The target is the bacterial very short patch repair endonuclease.

Target sequence: MDTISKARRSWNMSRIRSKNTRPELLVRSLLHLGGYRFRLHARDLPGHPDIVLPKWKTIVFVNGCFWHRHKGCVYAYTPKSNKVFWQKKFLANVQRDATKARALASLGWMVEIVWECEVTHPEKLRKRLVVIKSRAAKHVLSVR

Starting minibinder sequence: SDEELEKKAEEYFKEYLIYFSKEGNKEEIFEEFKKMPLEDKINLGEKMGKISKEINKLYKEYFE

Structures and outcomes alike are computed rather than measured, with each effect judged by comparing predicted interfaces.

## Step 1: D40→F

What happens when D40→F replaces an acid in the binder's third helix with an aromatic ring?

Predicted affinity falls. D40 hydrogen-bonds to target Y77 and rests against K80, whereas phenylalanine cannot make that bond and meets target P79 instead. The binder shifts, and its P37 leaves target S81. Binder K47 picks up a bond to Y77, but this apparently does not repay the disturbance along the target loop. The starting design remains the baseline.

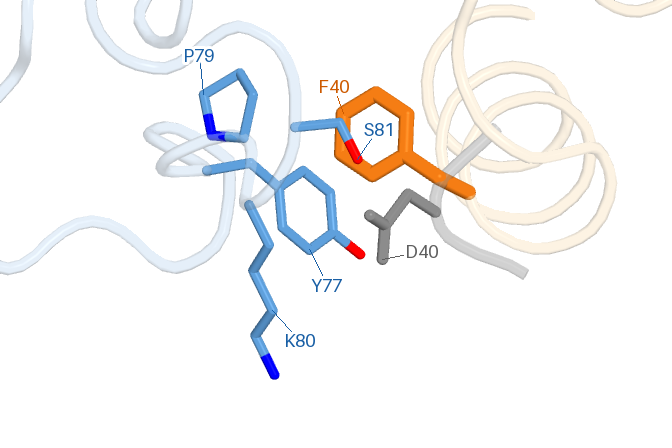
D40→F with the old side chain in gray, the new one in orange, and target Y77, P79, K80 and S81 in blue. Only one of the repeated predictions is pictured each time, with dashes for its possible hydrogen bonds; the discussion ignores those that don't recur across predictions.

## Step 2: K22→P

How does the loop after the binder's first helix respond to K22→P?

The design is predicted to bind far better. Lysine forms salt bridges with target E24 and D50 and a hydrogen bond to the S18 backbone. Proline gives these up to lie against target W67. Binder F13 now reaches W67 too, and the backbones of binder F20 and E23 bond to target W67 and N93, respectively, although a few contacts elsewhere lapse.

Proline restricts backbone rotation, so it may hold the loop in a shape that suits the tryptophan. K22→P is carried forward into the new baseline.

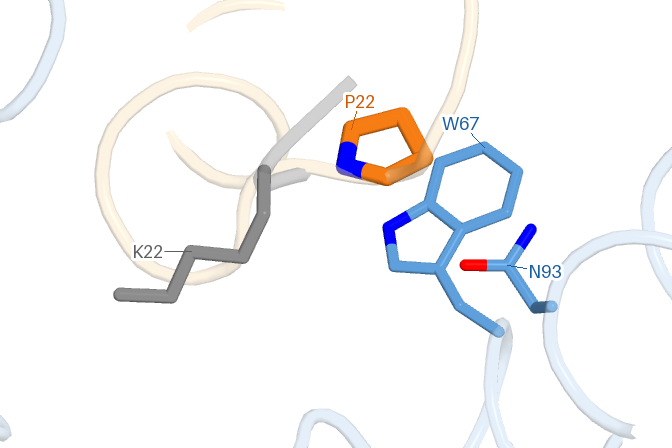
K22→P beside target W67 and N93, with the old binder laid onto the new pose.

## Step 3: I51→L

Does moving a side-chain branch matter, as I51→L does in the binder's third helix?

This edit is predicted to be neutral. Both isomers touch target Y75, E116 and T120, suggesting that the site accepts either shape of hydrocarbon. The baseline keeps I51.

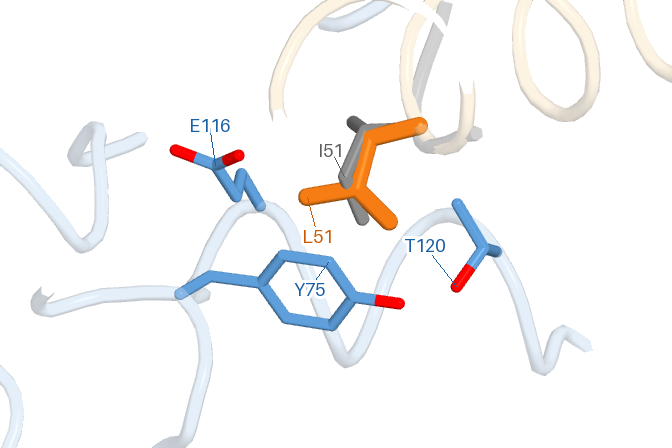
I51→L among target Y75, E116 and T120.

## Step 4: F20→H

What is the effect of F20→H, which puts a smaller, more polar ring just after the binder's first helix?

It is expected to reduce affinity and is not kept. Phenylalanine fits against target P23, N63, G64 and E116. Histidine retains P23, G64 and the backbone bond to target W67, and hydrogen-bonds to E116, but loses N63. The pose shifts, and binder Y16 loses its bond to the target F66 backbone. Filling this space seems to matter more than adding a polar contact.

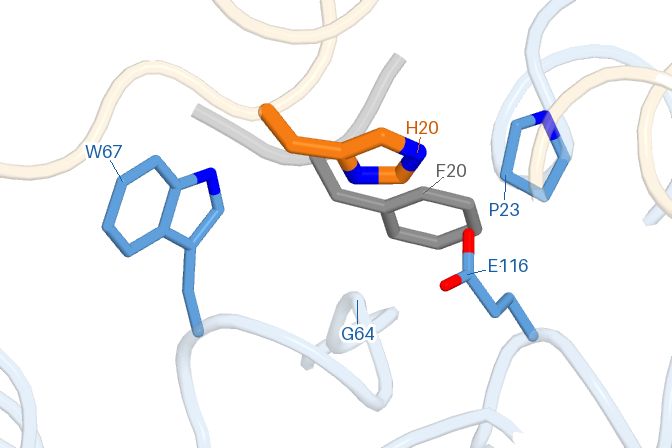
F20→H near target P23, G64, W67 and E116, with the old binder overlaid on the new pose.

## Step 5: I29→G

I29→G removes a side chain from the binder's second helix. How does the design fare?

It is predicted to bind worse. Isoleucine lies against target W67, W86 and K89, while glycine only grazes the tryptophans. Binder F13 also loses both of those rings, so I29 probably supports a shared hydrophobic cluster. Glycine may loosen the helix as well. The baseline is unchanged.

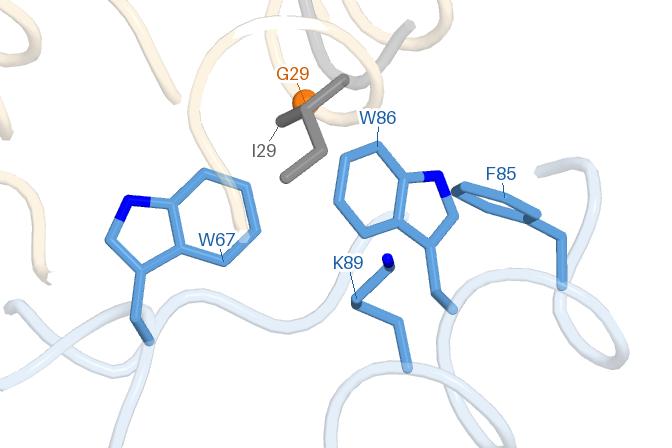
I29→G facing target W67, F85, W86 and K89.

## Step 6: F13→G

What follows from F13→G in the binder's first helix?

Predicted affinity falls sharply. The phenyl ring touches target W67 and W86, and glycine has no lasting contact. The binder repositions, with its L5 and Y12 meeting target W11, while its Y16 and F20 lose their hydrogen bonds to target F66 and W67. A large nonpolar group here appears to help seat the whole binder, and F13 stays.

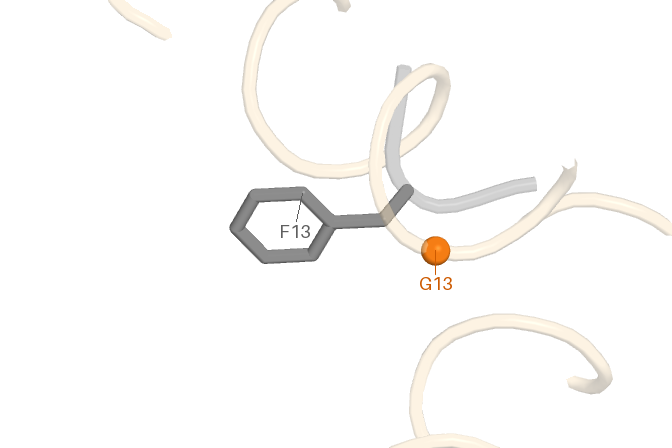
F13→G with the old binder laid onto the new pose and no target residue close enough to draw.

## Step 7: Y59→R

How does Y59→R, a change from aromatic to positively charged late in the binder's third helix, affect binding?

The edit is predicted to be deleterious and is dropped. Tyrosine rests against target R22, but arginine finds no stable partner. Binder Y19, I55 and N56 lose their contacts with R22 too. An aromatic face is a good neighbor for arginine's flat, charged group, whereas a second positive charge plausibly repels it.

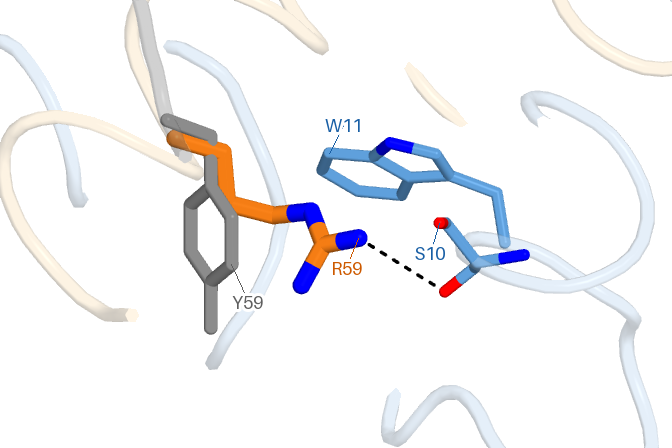
Y59→R with target S10 and W11, the old binder overlaid on the new pose.

## Step 8: Y62→F

What does Y62→F do by removing a hydroxyl near the binder's C terminus?

Predicted affinity is about the same. Tyrosine touches target L26 and L30, and phenylalanine adds S29 and L33. Either ring seems adequate for this leucine-rich surface, and touching more residues need not strengthen an interface. The baseline retains Y62.

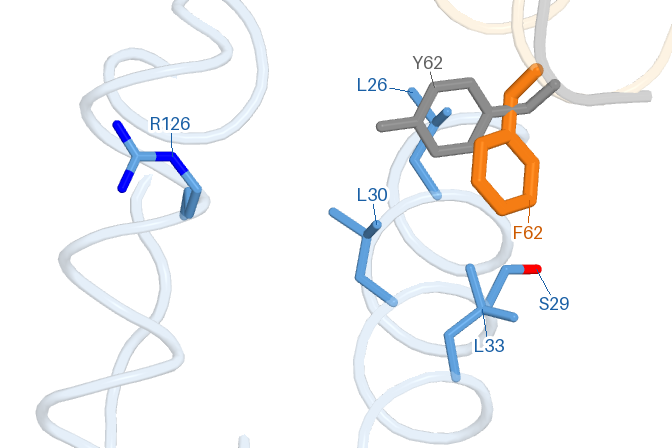
Y62→F alongside target L26, S29, L30, L33 and R126.

## Step 9: E11→K

What comes of reversing a charge in the binder's first helix with E11→K?

The reversal is predicted to be neutral and is not adopted. Neither side chain makes a persistent contact with the target, which probably explains why the sign of the charge matters so little here.

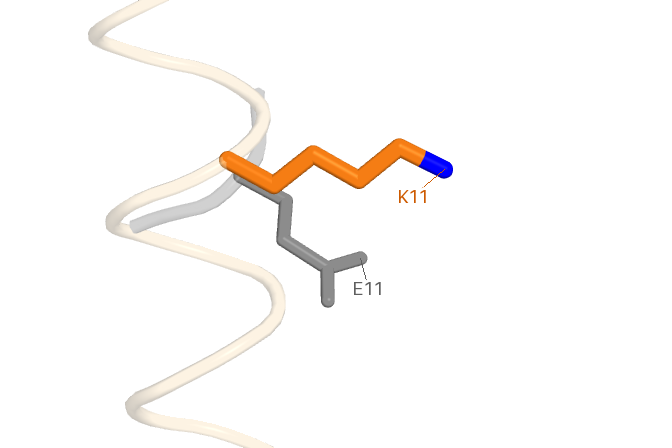
E11→K, with no target residue near enough to be shown.

## Step 10: G24→S

G24→S adds a small polar side chain to the loop between the binder's first two helices. What is the result?

The variant is predicted to bind worse, so G24 stays. Glycine only brushes target K89, and serine makes no steady contact. Nearby, the backbones of binder F20 and E23 lose their bonds to target W67 and N93. Serine may alter the loop's shape without supplying a compensating interaction of its own.

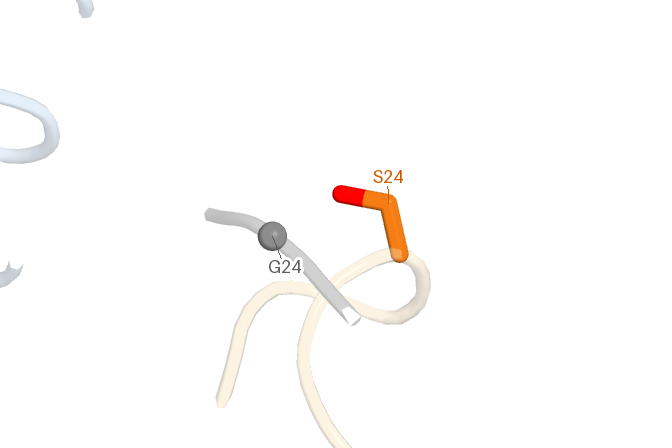
G24→S with the old binder placed on the new pose and no target residue within drawing range.

## Step 11: P37→A

How does P37→A play out in the loop joining the binder's second and third helices?

It is predicted to be strongly deleterious. Proline touches target S81, while alanine has no regular partner. More distant contacts change too: binder F13 trades target W86 for M13, and binder Y16 loses target F66. The small local contact hardly explains so large an effect, so proline's rigidity may help orient the helices. The baseline keeps it.

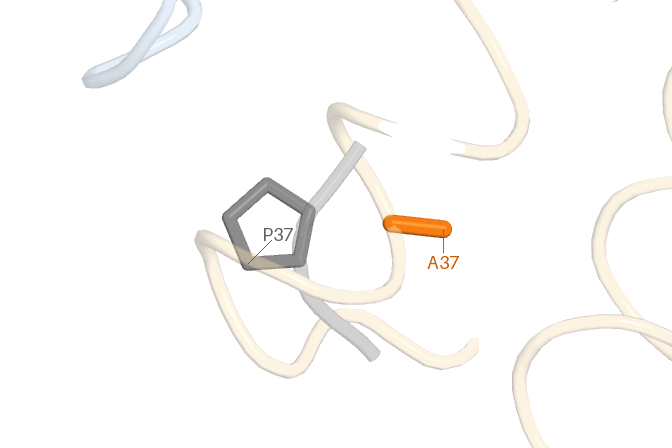
P37→A with the old binder overlaid on the new pose and no target residue close enough to show.

## Step 12: G24→Q

What if binder position 24 takes a longer polar side chain, through G24→Q?

Predicted affinity hardly changes. Where glycine just skims target K89, glutamine lies against it and hydrogen-bonds to its backbone. Binder E23 loses target N93, as it does with serine, but the bond from binder F20 to target W67 survives. Gain and loss appear to cancel, and the edit is not carried forward.

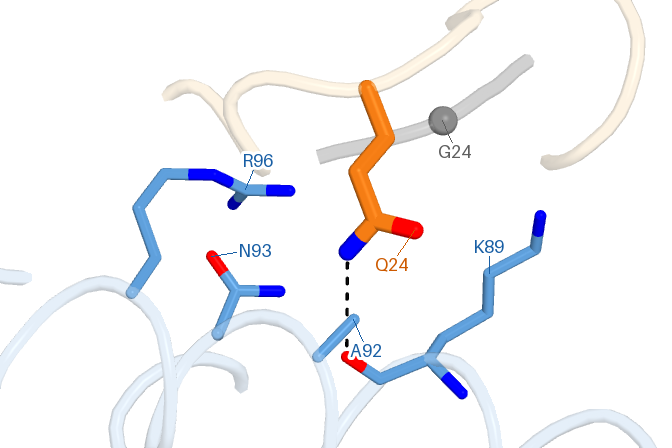
G24→Q near target K89, A92, N93 and R96.

## Step 13: I51→Q

How does an amide compare with a hydrocarbon when I51→Q is made in the binder's third helix?

Predicted affinity rises. Glutamine keeps isoleucine's contacts with target Y75 and E116, gives up T120, and adds a hydrogen bond to E116. Neither isoleucine nor leucine can offer that carboxylate a side-chain donor, which likely explains why glutamine helps where leucine makes no difference. I51→Q joins K22→P in the baseline.

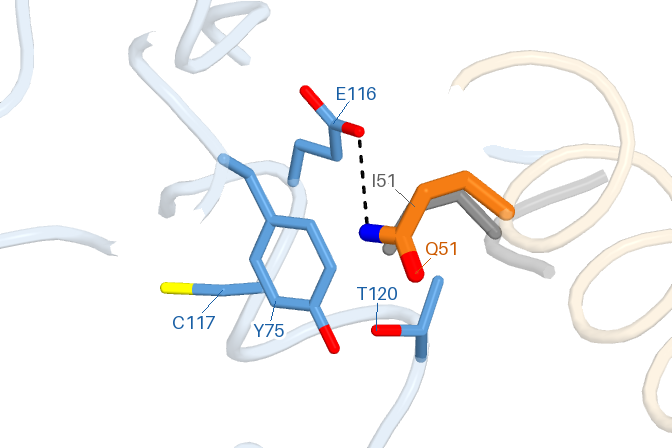
I51→Q among target Y75, E116, C117 and T120.

## Step 14: Y19→F

Does taking a hydroxyl from the binder's first helix with Y19→F make a difference?

The design is predicted to bind about equally well. Both rings sit against target R22 and P23, so the ring, rather than the hydroxyl, seems to provide the useful contact. The baseline keeps Y19.

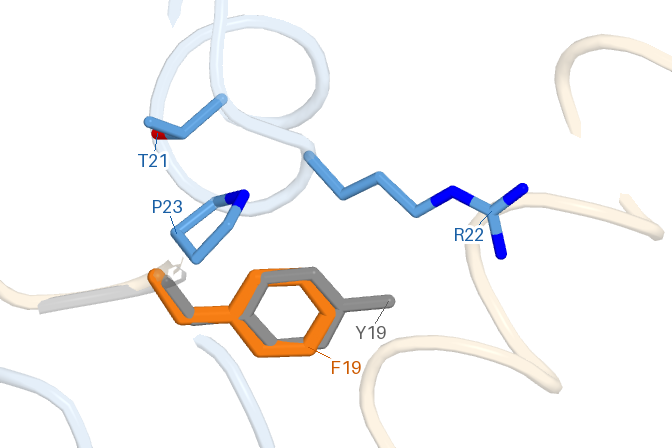
Y19→F beside target T21, R22 and P23.

## Step 15: Y16→M

What happens when Y16→M exchanges a ring in the binder's first helix for a flexible nonpolar chain?

The exchange is expected to reduce affinity greatly. Tyrosine nestles against target F66, W67 and E116, hydrogen-bonding to E116 and the F66 backbone. Methionine still touches both aromatic residues but makes neither bond. The binder moves, and its I18 and S21 lose bonds to target S18. Hydrophobic contact alone seems insufficient here, and Y16 is retained.

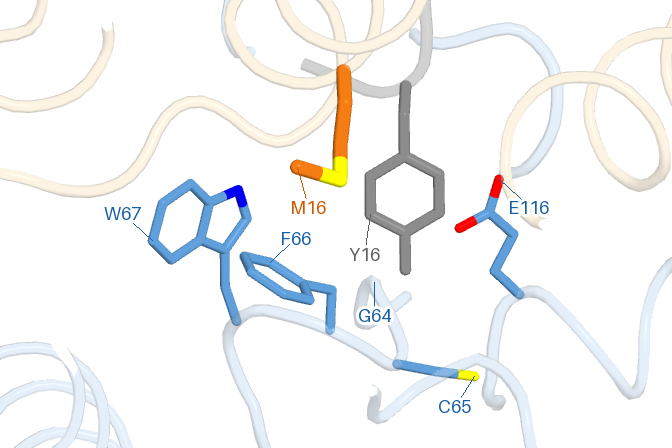
Y16→M with target G64, C65, F66, W67 and E116.

## Step 16: F33→K

How does the binder's second helix take a positive charge from F33→K?

Predicted affinity falls, and the baseline stands. Phenylalanine leans on target W86, while lysine makes no sustained contact. Binder F13 also loses W86, and binder Y16 loses target W67. Lysine can pair with a tryptophan face in other settings, but this cluster appears to prefer a broad nonpolar ring.

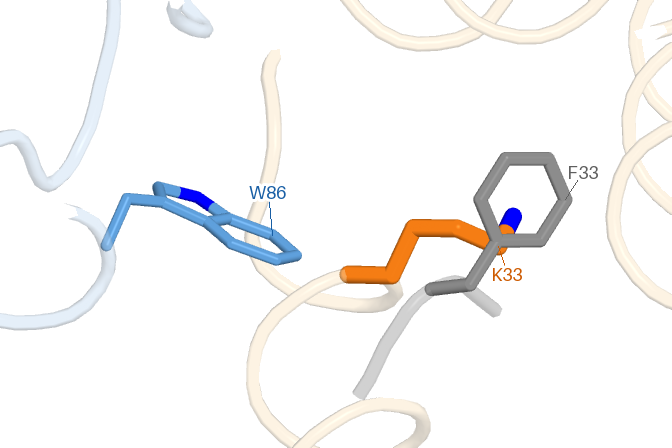
F33→K near target W86.

## Step 17: F20→N

What does a short amide do just after the binder's first helix, in F20→N?

The design is predicted to bind far worse, and the edit is discarded. Asparagine loses phenylalanine's contacts with target P23, N63, G64 and E116, and the backbone bond to W67 gives way to a glancing touch. The pose shifts, with binder F13 leaving target W67 and W86. Taken with histidine's milder loss, this suggests that the penalty grows as position 20 becomes smaller and more polar.

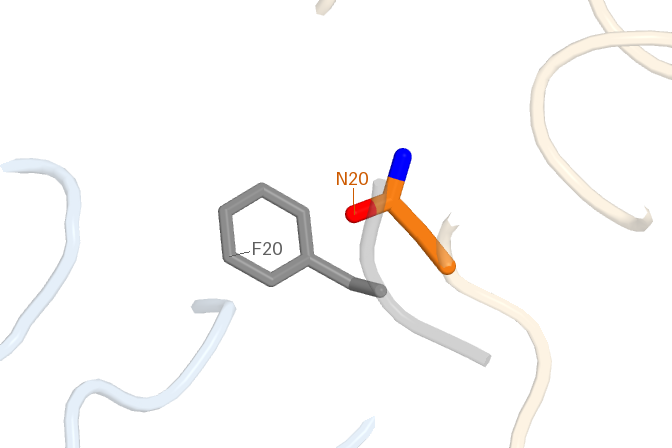
F20→N with the old binder laid onto the new pose and no target residue near enough to draw.

## What the predictions favor

The best design carries K22→P and I51→Q. It is predicted to bind far better than the start, and its interface is modelled with confidence.

Final sequence: SDEELEKKAEEYFKEYLIYFSPEGNKEEIFEEFKKMPLEDKINLGEKMGKQSKEINKLYKEYFE

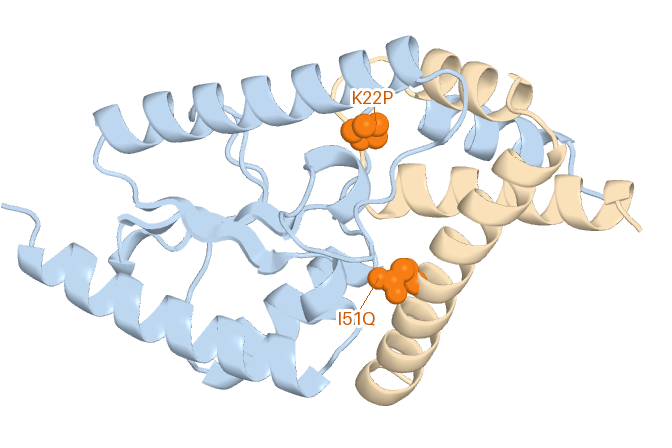
The whole final complex, with the target pale blue, the binder pale orange, and the side chains from K22→P and I51→Q as orange spheres.

The predictions favor a binder that covers target W67 and W86 with bulky nonpolar side chains, here F13, I29 and F33. Beside this cluster, they favor a large hydrophobic ring at binder position 20 and a tyrosine at 16, which both packs and hydrogen-bonds. Glutamine at binder position 51 gives target E116 another polar partner, while an aromatic ring at 59 suits target R22. Prolines are preferred at binder positions 22 and 37, probably because they shape the loops.

There is some latitude at binder positions 19 and 62, where tyrosine and phenylalanine perform alike, and at 11, where either charge is accepted. Position 24 tolerates glutamine but fares worse with serine. The predictions argue against stripping or charging the binder's hydrophobic cluster, placing smaller polar residues at 20, or using methionine at 16, alanine at 37, phenylalanine at 40 or arginine at 59.